The target is the OB-fold nucleic acid binding domain-containing protein from a Marinimicrobia bacterium.

Target sequence: MGAYGFFLHQKEETKFTDKPSLTISSKDLFWRFEVGEGNNIVGEIVSVSGMITDISDSSISLNNSVICWIEKNSFEKRLNKNDTISLRGRCLGFDKNQKKVQLDYIKILDS

Starting binder sequence: SPEEQLEEIFEEAREKLRPSDARAVVELYMKLPRAGMSSASLVDILSQNVEYYKRRLARIEAGGEDPDQ

Modelled complex:
Amino acid sequence: MGAYGFFLHQKEETKFTDKPSLTISSKDLFWRFEVGEGNNIVGEIVSVSGMITDISDSSISLNNSVICWIEKNSFEKRLNKNDTISLRGRCLGFDKNQKKVQLDYIKILDS
Amino acid sequence: SPEEQLEEIFEEAREKLRPSDARAVVELYMKLPRAGMSSASLVDILSQNVEYYKRRLARIEAGGEDPDQ
């Protein structure tokens, strides 16, 4: 059975795959967790778009709402603050202390 | 305290999860502090991941396929 672009809510088993379960903006992903509807996203691969608001050796932040943990020198492409990008990663959940959604296993998508 | 909560999370992972999933929780704990995450933030993230693995295991035990297979 081939995969569609949507694996999410219809499957009882969850796999780490190349296809995202969800495509969403950084602000909407943040809002999903803020209203308590993010539980089913934890552990899933998501495609997230947003504006880079901070870059460090270990992270990229999108719209001050989503922190993306990266490995040092893991990107072929130069990234700059205020660039609008799309990326794919595993959703780690919501950090109530920092009020940010956390992602890892990041792949920057072409834009 | 966040430290006591972390101990509770690891005990739950050890007791309730498959060994491979419990290892994944520990590996996440080892990875995230290198990125500067505080203990309170780790509690939030790790507890959500333990709950994810519990749900996945419950589906497998109810006759579902292992999503990693």
């Amino acid at each position: 059975m081939g995969a569609y672009g949507f694996f999410l809510h219809q499957k009882e088993e969850t796999k780490f795959t190349d296809k995202p379960s969800l495509t969403i903006s950084s602000k909407d992903l943040f809002w999903r967790f803020e209203v308590g509807e993010g539980n089913n996203i934890v552990g899933e691969i998501v495609s997230v778009s947003g504006m880079i608001t901070d870059i460090s050796d270990s992270s990229i932040s999108l719209n001050n709402s989503v922190i993306c943990w990266i490995e040092k020198n893991s990107f072929e492409k130069r990234l700059n603050k205020n660039d609008t990008i799309s990326l794919r990663g595993r959703c780690l959940g919501f950090d109530k202390n920092q009020k940010k959604v956390q992602l890892d296993y990041i792949k920057i998508l072409d834009s | 305290s966040p430290e006591e909560q972390l101990e509770e999370i690891f005990e739950e992972a050890r007791e309730k999860l498959r060994p491979s999933d419990a290892r994944a929780v520990v590996e996440l704990y080892m990875k995230l502090p290198r990125a500067g995450m505080s203990s309170a933030s780790l509690v939030d993230i790790l507890s959500q991941n333990v709950e994810y693995y519990k749900r996945r295991l419950a589906r497998i035990e109810a006759g579902g396929e292992d999503p990693d297979q």

Every structure and every outcome described here was computed by a model, and none has been checked by experiment.

The first step made the edit D44N, and predicted binding was essentially unchanged, so the starting design remained the running best. Binder residue 44 sits on helix 3. As an aspartate it lay against the target's Lys96 and its side chain hydrogen-bonded to that residue's backbone, but it also sat near the target's Asp95, another negative charge. The asparagine kept only light contact with Phe94, Asp95, Lys96 and Asn97, and the binder's Gln48 lost its packing against Val42. Removing the negative charge probably eased the repulsion from Asp95 while giving up attraction to Lys96, which would fit a level result.

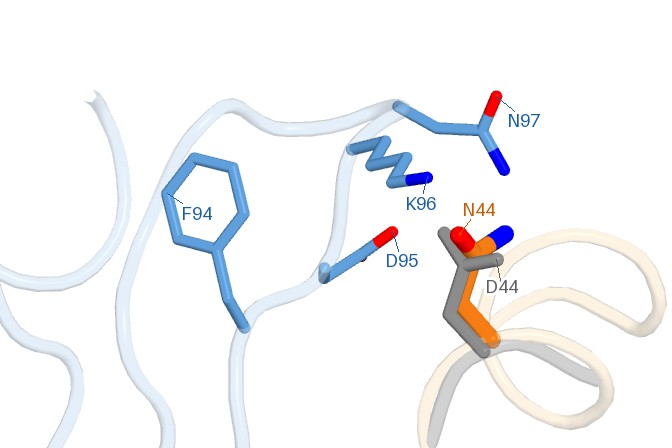
Close-up of D44N, with the old side chain in gray, the new one in orange and the target's Phe94, Asp95, Lys96 and Asn97 in blue. Here and below, any dashes link polar atoms that lie close in one sampled model; the text counts only contacts that most of the models share.

The next step tried Q48R, also on helix 3, and the variant ranked far lower than the running best, which stayed as it was. Gln48 had rested against the target's Val42, Gly93 and Phe94, and its side chain hydrogen-bonded to the backbone of Phe94. With arginine there, the model gave no placement that could be trusted, so the new contacts cannot be read. A likely reason is that a full positive charge suits this largely nonpolar patch poorly, where a neutral amide had fitted.

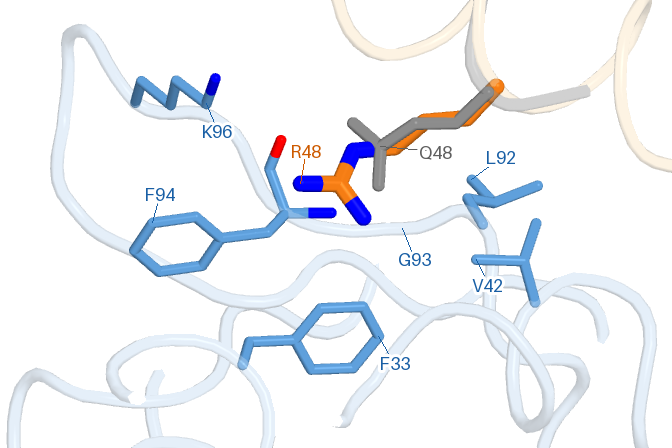
Close-up of Q48R, with the variant laid onto the earlier design's pose, near the target's Val42, Gly93 and Phe94.

The same position was then changed the other way, with Q48A. This edit was also expected to hurt badly, and the running best did not change. The small alanine still touched the target's Val42, but the packing against Gly93 and Phe94 was gone, as was the hydrogen bond to the backbone of Phe94, and the binder settled in a shifted pose. Alanine has neither the reach nor the polar group of glutamine, which probably accounts for much of the loss.

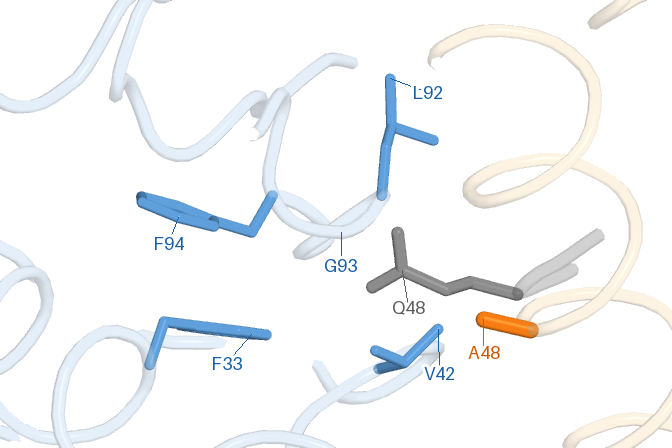
Close-up of Q48A, with the target's Val42, Gly93 and Phe94 among the residues drawn.

One residue further along helix 3, N49E came next, and the modelled interface deteriorated severely; the running best was kept. Asn49 had used its side chain to hydrogen-bond to the backbone of the target's Leu92. The glutamate variant came back without a dependable pose, so its contacts are unknown. Glutamate is longer than asparagine and carries a negative charge, and either difference may have made it a poor replacement.

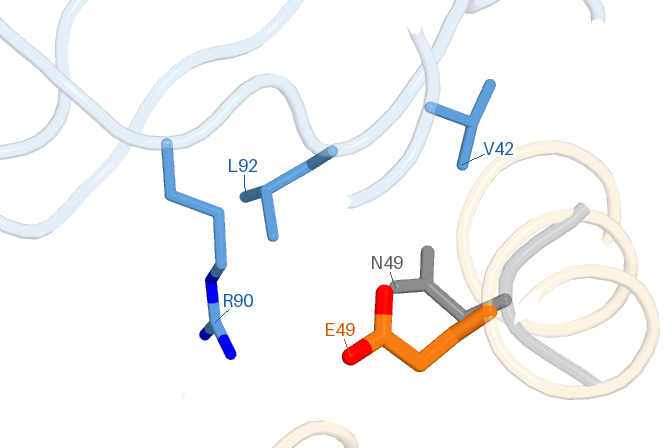
Close-up of N49E, with the variant laid onto the earlier design's pose, near the target's Val42, Arg90 and Leu92.

A smaller, neutral residue was placed at the same position with N49S. It ranked lower too, by a plain margin rather than a drastic one, and was not carried forward. The serine made no lasting contact with the target, so the hydrogen bond to the backbone of Leu92 was lost. The pose shifted as well, and the binder's Ile45 no longer packed against the target's Phe94. Serine is polar like asparagine but shorter, which may be why it failed to replace that bond.

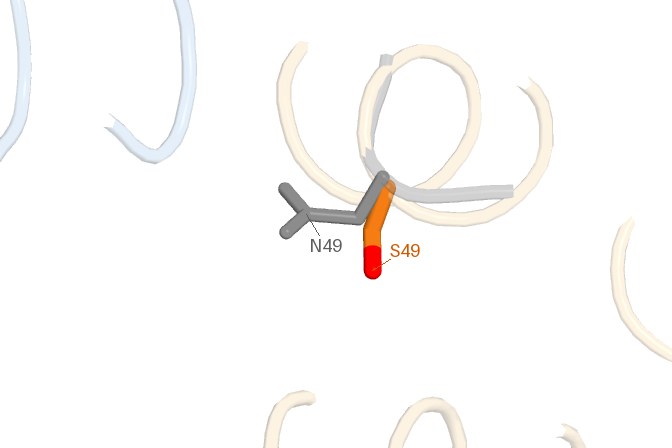
Close-up of N49S, with the old binder laid onto the new pose; no target residue is close enough to be drawn.

The edit E7K came next, on helix 1, and it was predicted to strengthen binding plainly, so it became the new running best. Neither the old glutamate nor the new lysine held any lasting contact with the target. The edit swapped a negative charge for a positive one away from the interface, and the binder's pose shifted. The contacts do not explain the gain.

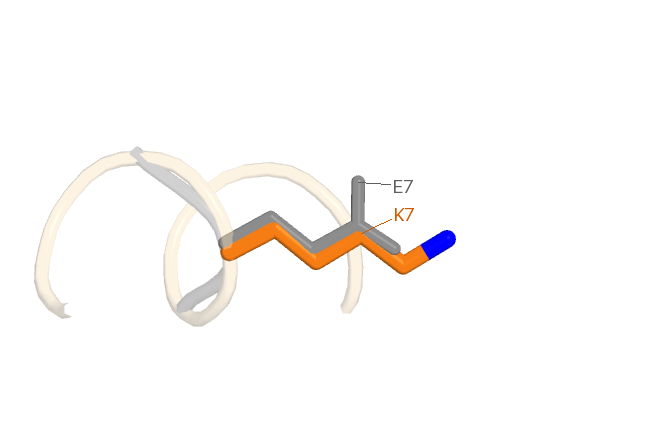
Close-up of E7K, with the old binder laid onto the new pose; no target residue is close enough to be drawn.

With E7K in place, the following step added P33K near the end of helix 2. The modelled interface improved plainly, and the design carrying both edits became the running best. Pro33 had packed against the target's Trp69, whereas Lys33 made no steady contact of its own. Its neighbors did more: in the shifted pose, the binder's Leu32 rested against Leu92, Ala35 against Trp69 and Met37 against Gln102. These gains may have outweighed the lost proline contact, though the contacts cannot show how the lysine brought them about.

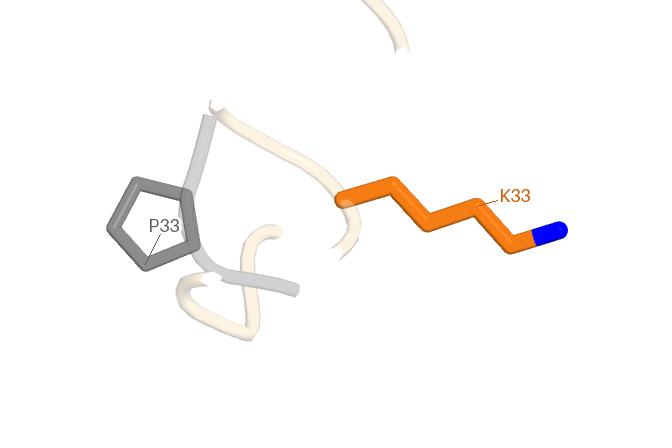
Close-up of P33K, with the old binder laid onto the new pose; no target residue is close enough to be drawn.

E27S, on helix 2, was tried on this design and left predicted binding about level, so it was set aside. Glu27 had made only slight contact with the target's Phe6, and the serine made none that lasted. The pose shifted, but little of substance was lost at this site, in keeping with the flat result.

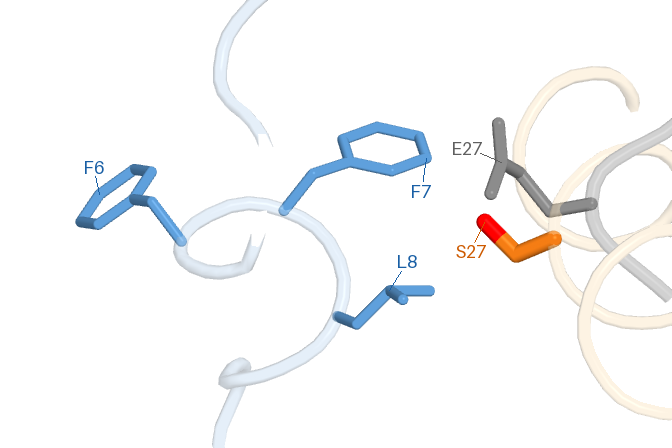
Close-up of E27S, with the target's Phe6, Phe7 and Leu8 drawn.

The edit S41R, on helix 3, was predicted to weaken binding greatly, and the running best stood. Ser41 had hydrogen-bonded to the target's Asp95. The arginine looked attractive on its own terms: it formed a salt bridge with Asp95 and packed against both Asp95 and Gln98, while the binder's Lys31 gained packing against Asp104. Yet the pose shifted and other contacts disappeared, namely Met37 against Gln102, the hydrogen bond from Ala40's backbone to Asn97, and the one from Asp44 to Asn97. The much larger side chain probably disturbed its surroundings by more than the new charge pairing repaid.

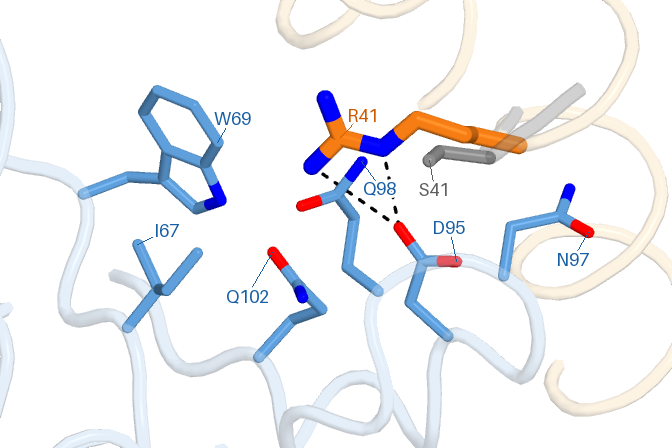
Close-up of S41R, with the target's Asp95, Asn97, Gln98 and Gln102 among the residues drawn.

D68Y changed a residue in the loose tail at the binder's far end. It ranked about the same as the running best and was not adopted. Asp68 had sat near the target's Glu44, which is also negative. Tyr68 removed that repulsion, packed against the target's Lys11 and hydrogen-bonded to it through the tyrosine's backbone. These contacts looked favorable but brought no predicted gain, and the contacts alone do not say why.

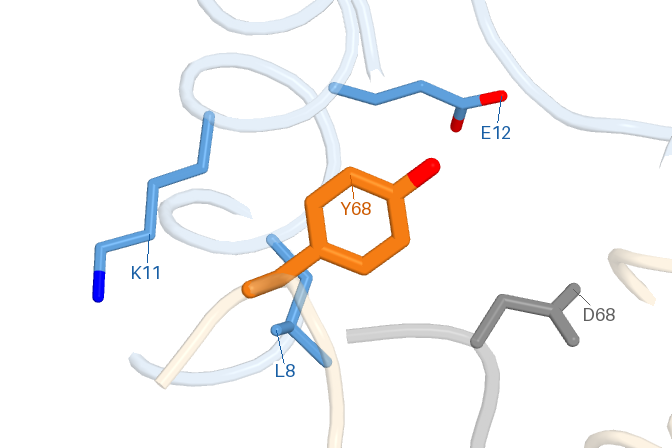
Close-up of D68Y, with the old binder laid onto the new pose, near the target's Leu8, Lys11 and Glu12.

Q69K altered the very last residue of the binder, and predicted binding was unchanged, so the running best stayed. Neither glutamine nor lysine held on to the target here. Adding a positive charge at this free end made no clear difference.

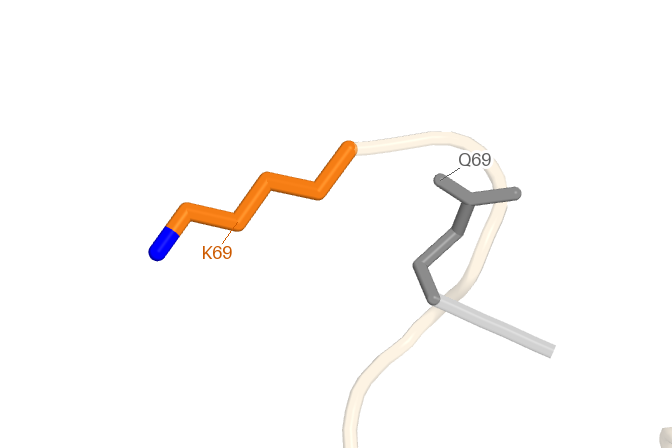
Close-up of Q69K, with the old binder laid onto the new pose; no target residue is close enough to be drawn.

Position 48 was then revisited with Q48W, this time on the design carrying E7K and P33K. The variant ranked level with the running best and was not kept. Here Gln48 had packed against the target's Gly93 and Phe94 and hydrogen-bonded to the backbone of Phe94. The tryptophan kept all of these contacts and also packed against Phe33, Asn39 and Val42, in a shifted pose. Its broad aromatic surface suits a nonpolar patch, which may be why it was tolerated, but the added packing was not expected to help.

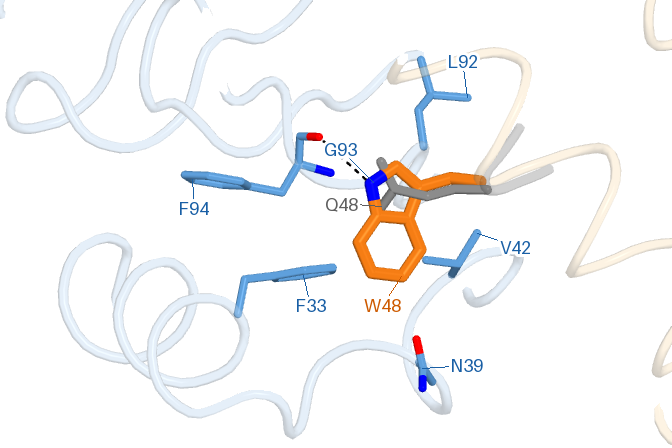
Close-up of Q48W, with the target's Phe33, Asn39, Val42, Gly93 and Phe94 among the residues drawn.

Further along helix 3, Y52S gave a result on par with the running best, which was left alone. Tyr52 had packed against the target's Val42 and Gly43. The serine gave up the contact with Gly43 but still touched Val42 and gained a side-chain hydrogen bond to that residue's backbone. The small polar group may have made up for the lost aromatic surface.

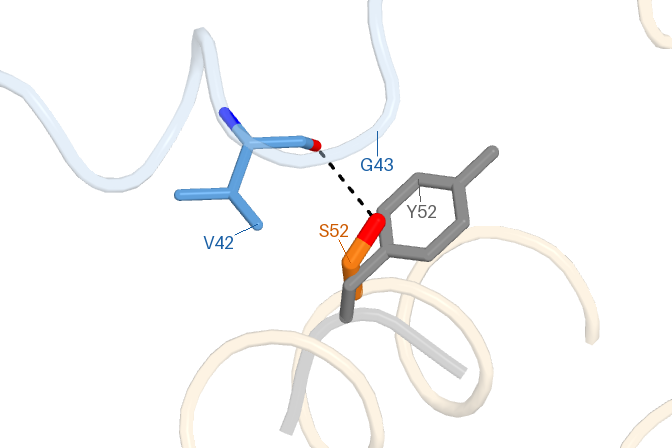
Close-up of Y52S, with the target's Val42 and Gly43 drawn.

A24S, on helix 2, made no clear difference to predicted binding and was not carried forward. Ala24 had only grazed the target's Phe6, and the serine, in a shifted pose, held no steady contact at all. With so little there to begin with, a flat result is unsurprising.

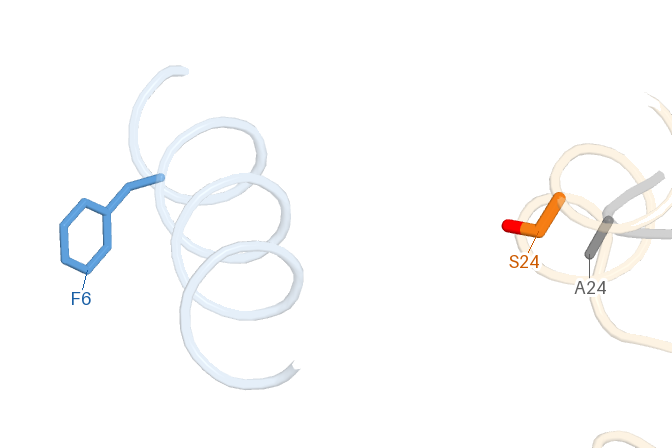
Close-up of A24S, with the target's Phe6 drawn.

The edit R55A, on helix 3, also left the ranking about where it was, and the running best did not change. Arg55 had used its side chain to hydrogen-bond to the backbone of the target's Asn39. Alanine cannot make such a bond and had no lasting contact, yet the model expected no real cost. That hydrogen bond therefore seems to have contributed little to the prediction.

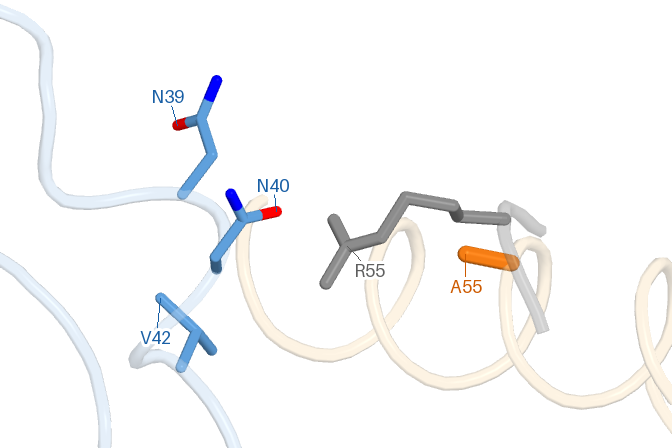
Close-up of R55A, with the target's Asn39, Asn40 and Val42 drawn.

Position 24 was tested again with A24L, and once more predicted binding held level, so the edit was dropped. The larger, greasier leucine did not turn Ala24's faint touch on Phe6 into a steady contact. Neither a polar nor a bulky nonpolar side chain made a difference here.

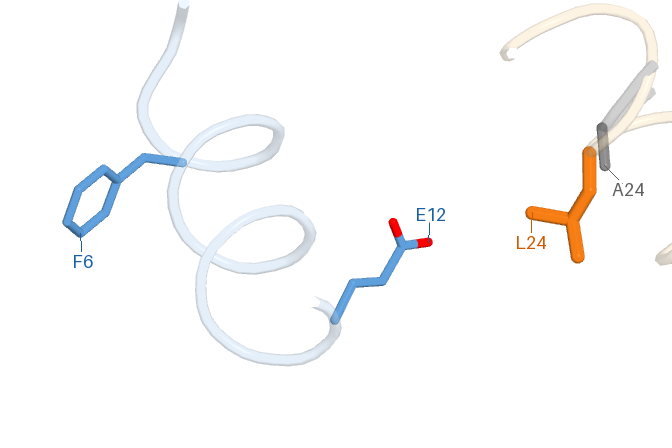
Close-up of A24L, with the target's Phe6 and Glu12 drawn.

A35H, on helix 2, followed, and it ranked plainly higher, becoming the new running best alongside E7K and P33K. Ala35 had already packed against the target's Trp69, and His35 packed against the same residue in a shifted pose. A likely reason for the gain is that the larger aromatic ring offers Trp69 more surface than alanine's small side chain.

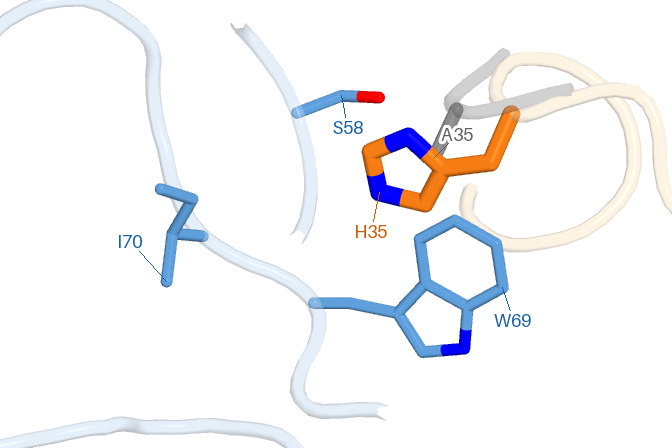
Close-up of A35H, with the target's Ser58, Trp69 and Ile70 drawn.

The best design overall was therefore the one carrying E7K + P33K + A35H, and it ranked far higher than the starting design.

Final binder sequence: SPEEQLKEIFEEAREKLRPSDARAVVELYMKLKRHGMSSASLVDILSQNVEYYKRRLARIEAGGEDPDQ

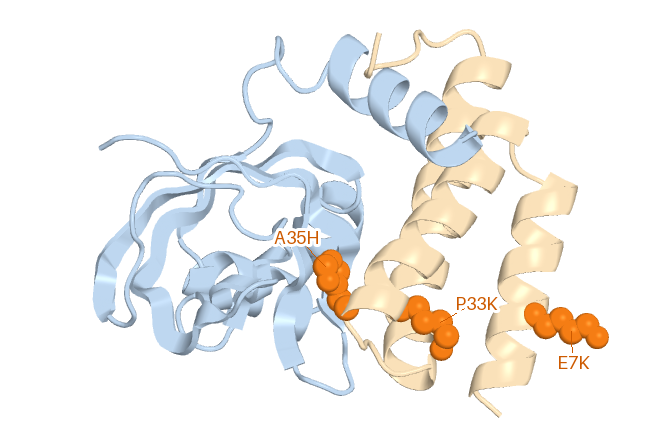
The whole final complex, with the target in pale blue, the binder in pale orange and the side chains that differ from the start shown as orange spheres.

Taken together, the predictions favor a binder that presents two helices to this target. From helix 2 and the loop after it, Leu28 meets the target's Leu92, while Leu32, His35 and Met37 gather on Trp69. Nonpolar or aromatic side chains suit that surface, and position 35 is where a larger ring was expected to help. Lys31 pairs with Asp104, although Arg90 is close by. On helix 3, Ile45 fills the center of the contact with the strand from Leu92 to Asp95. Of these residues, only position 35 was itself varied, so the importance of the others is read from their contacts.

Helix 3 also carries the most sensitive positions tested. Position 48 favors a side chain that can both pack against Gly93 and Phe94 and hydrogen-bond to the backbone of Phe94: glutamine and tryptophan did so, while alanine and arginine were expected to hurt badly. Position 49 favors asparagine, which reaches the backbone of Leu92, over serine or glutamate. Position 41 favors a small serine beside Asp95, and the arginine tried there is a caution that a new salt bridge may not repay the contacts lost around it.

Other places appear more forgiving. Asparagine at 44, serine at 52 and alanine at 55 were all predicted to be tolerated, as were the changes tried at 24, 27, 68 and 69. Lysine was favored at 7 and 33 without touching the target steadily, so those two gains are worth keeping in this design but are weak grounds for a general rule.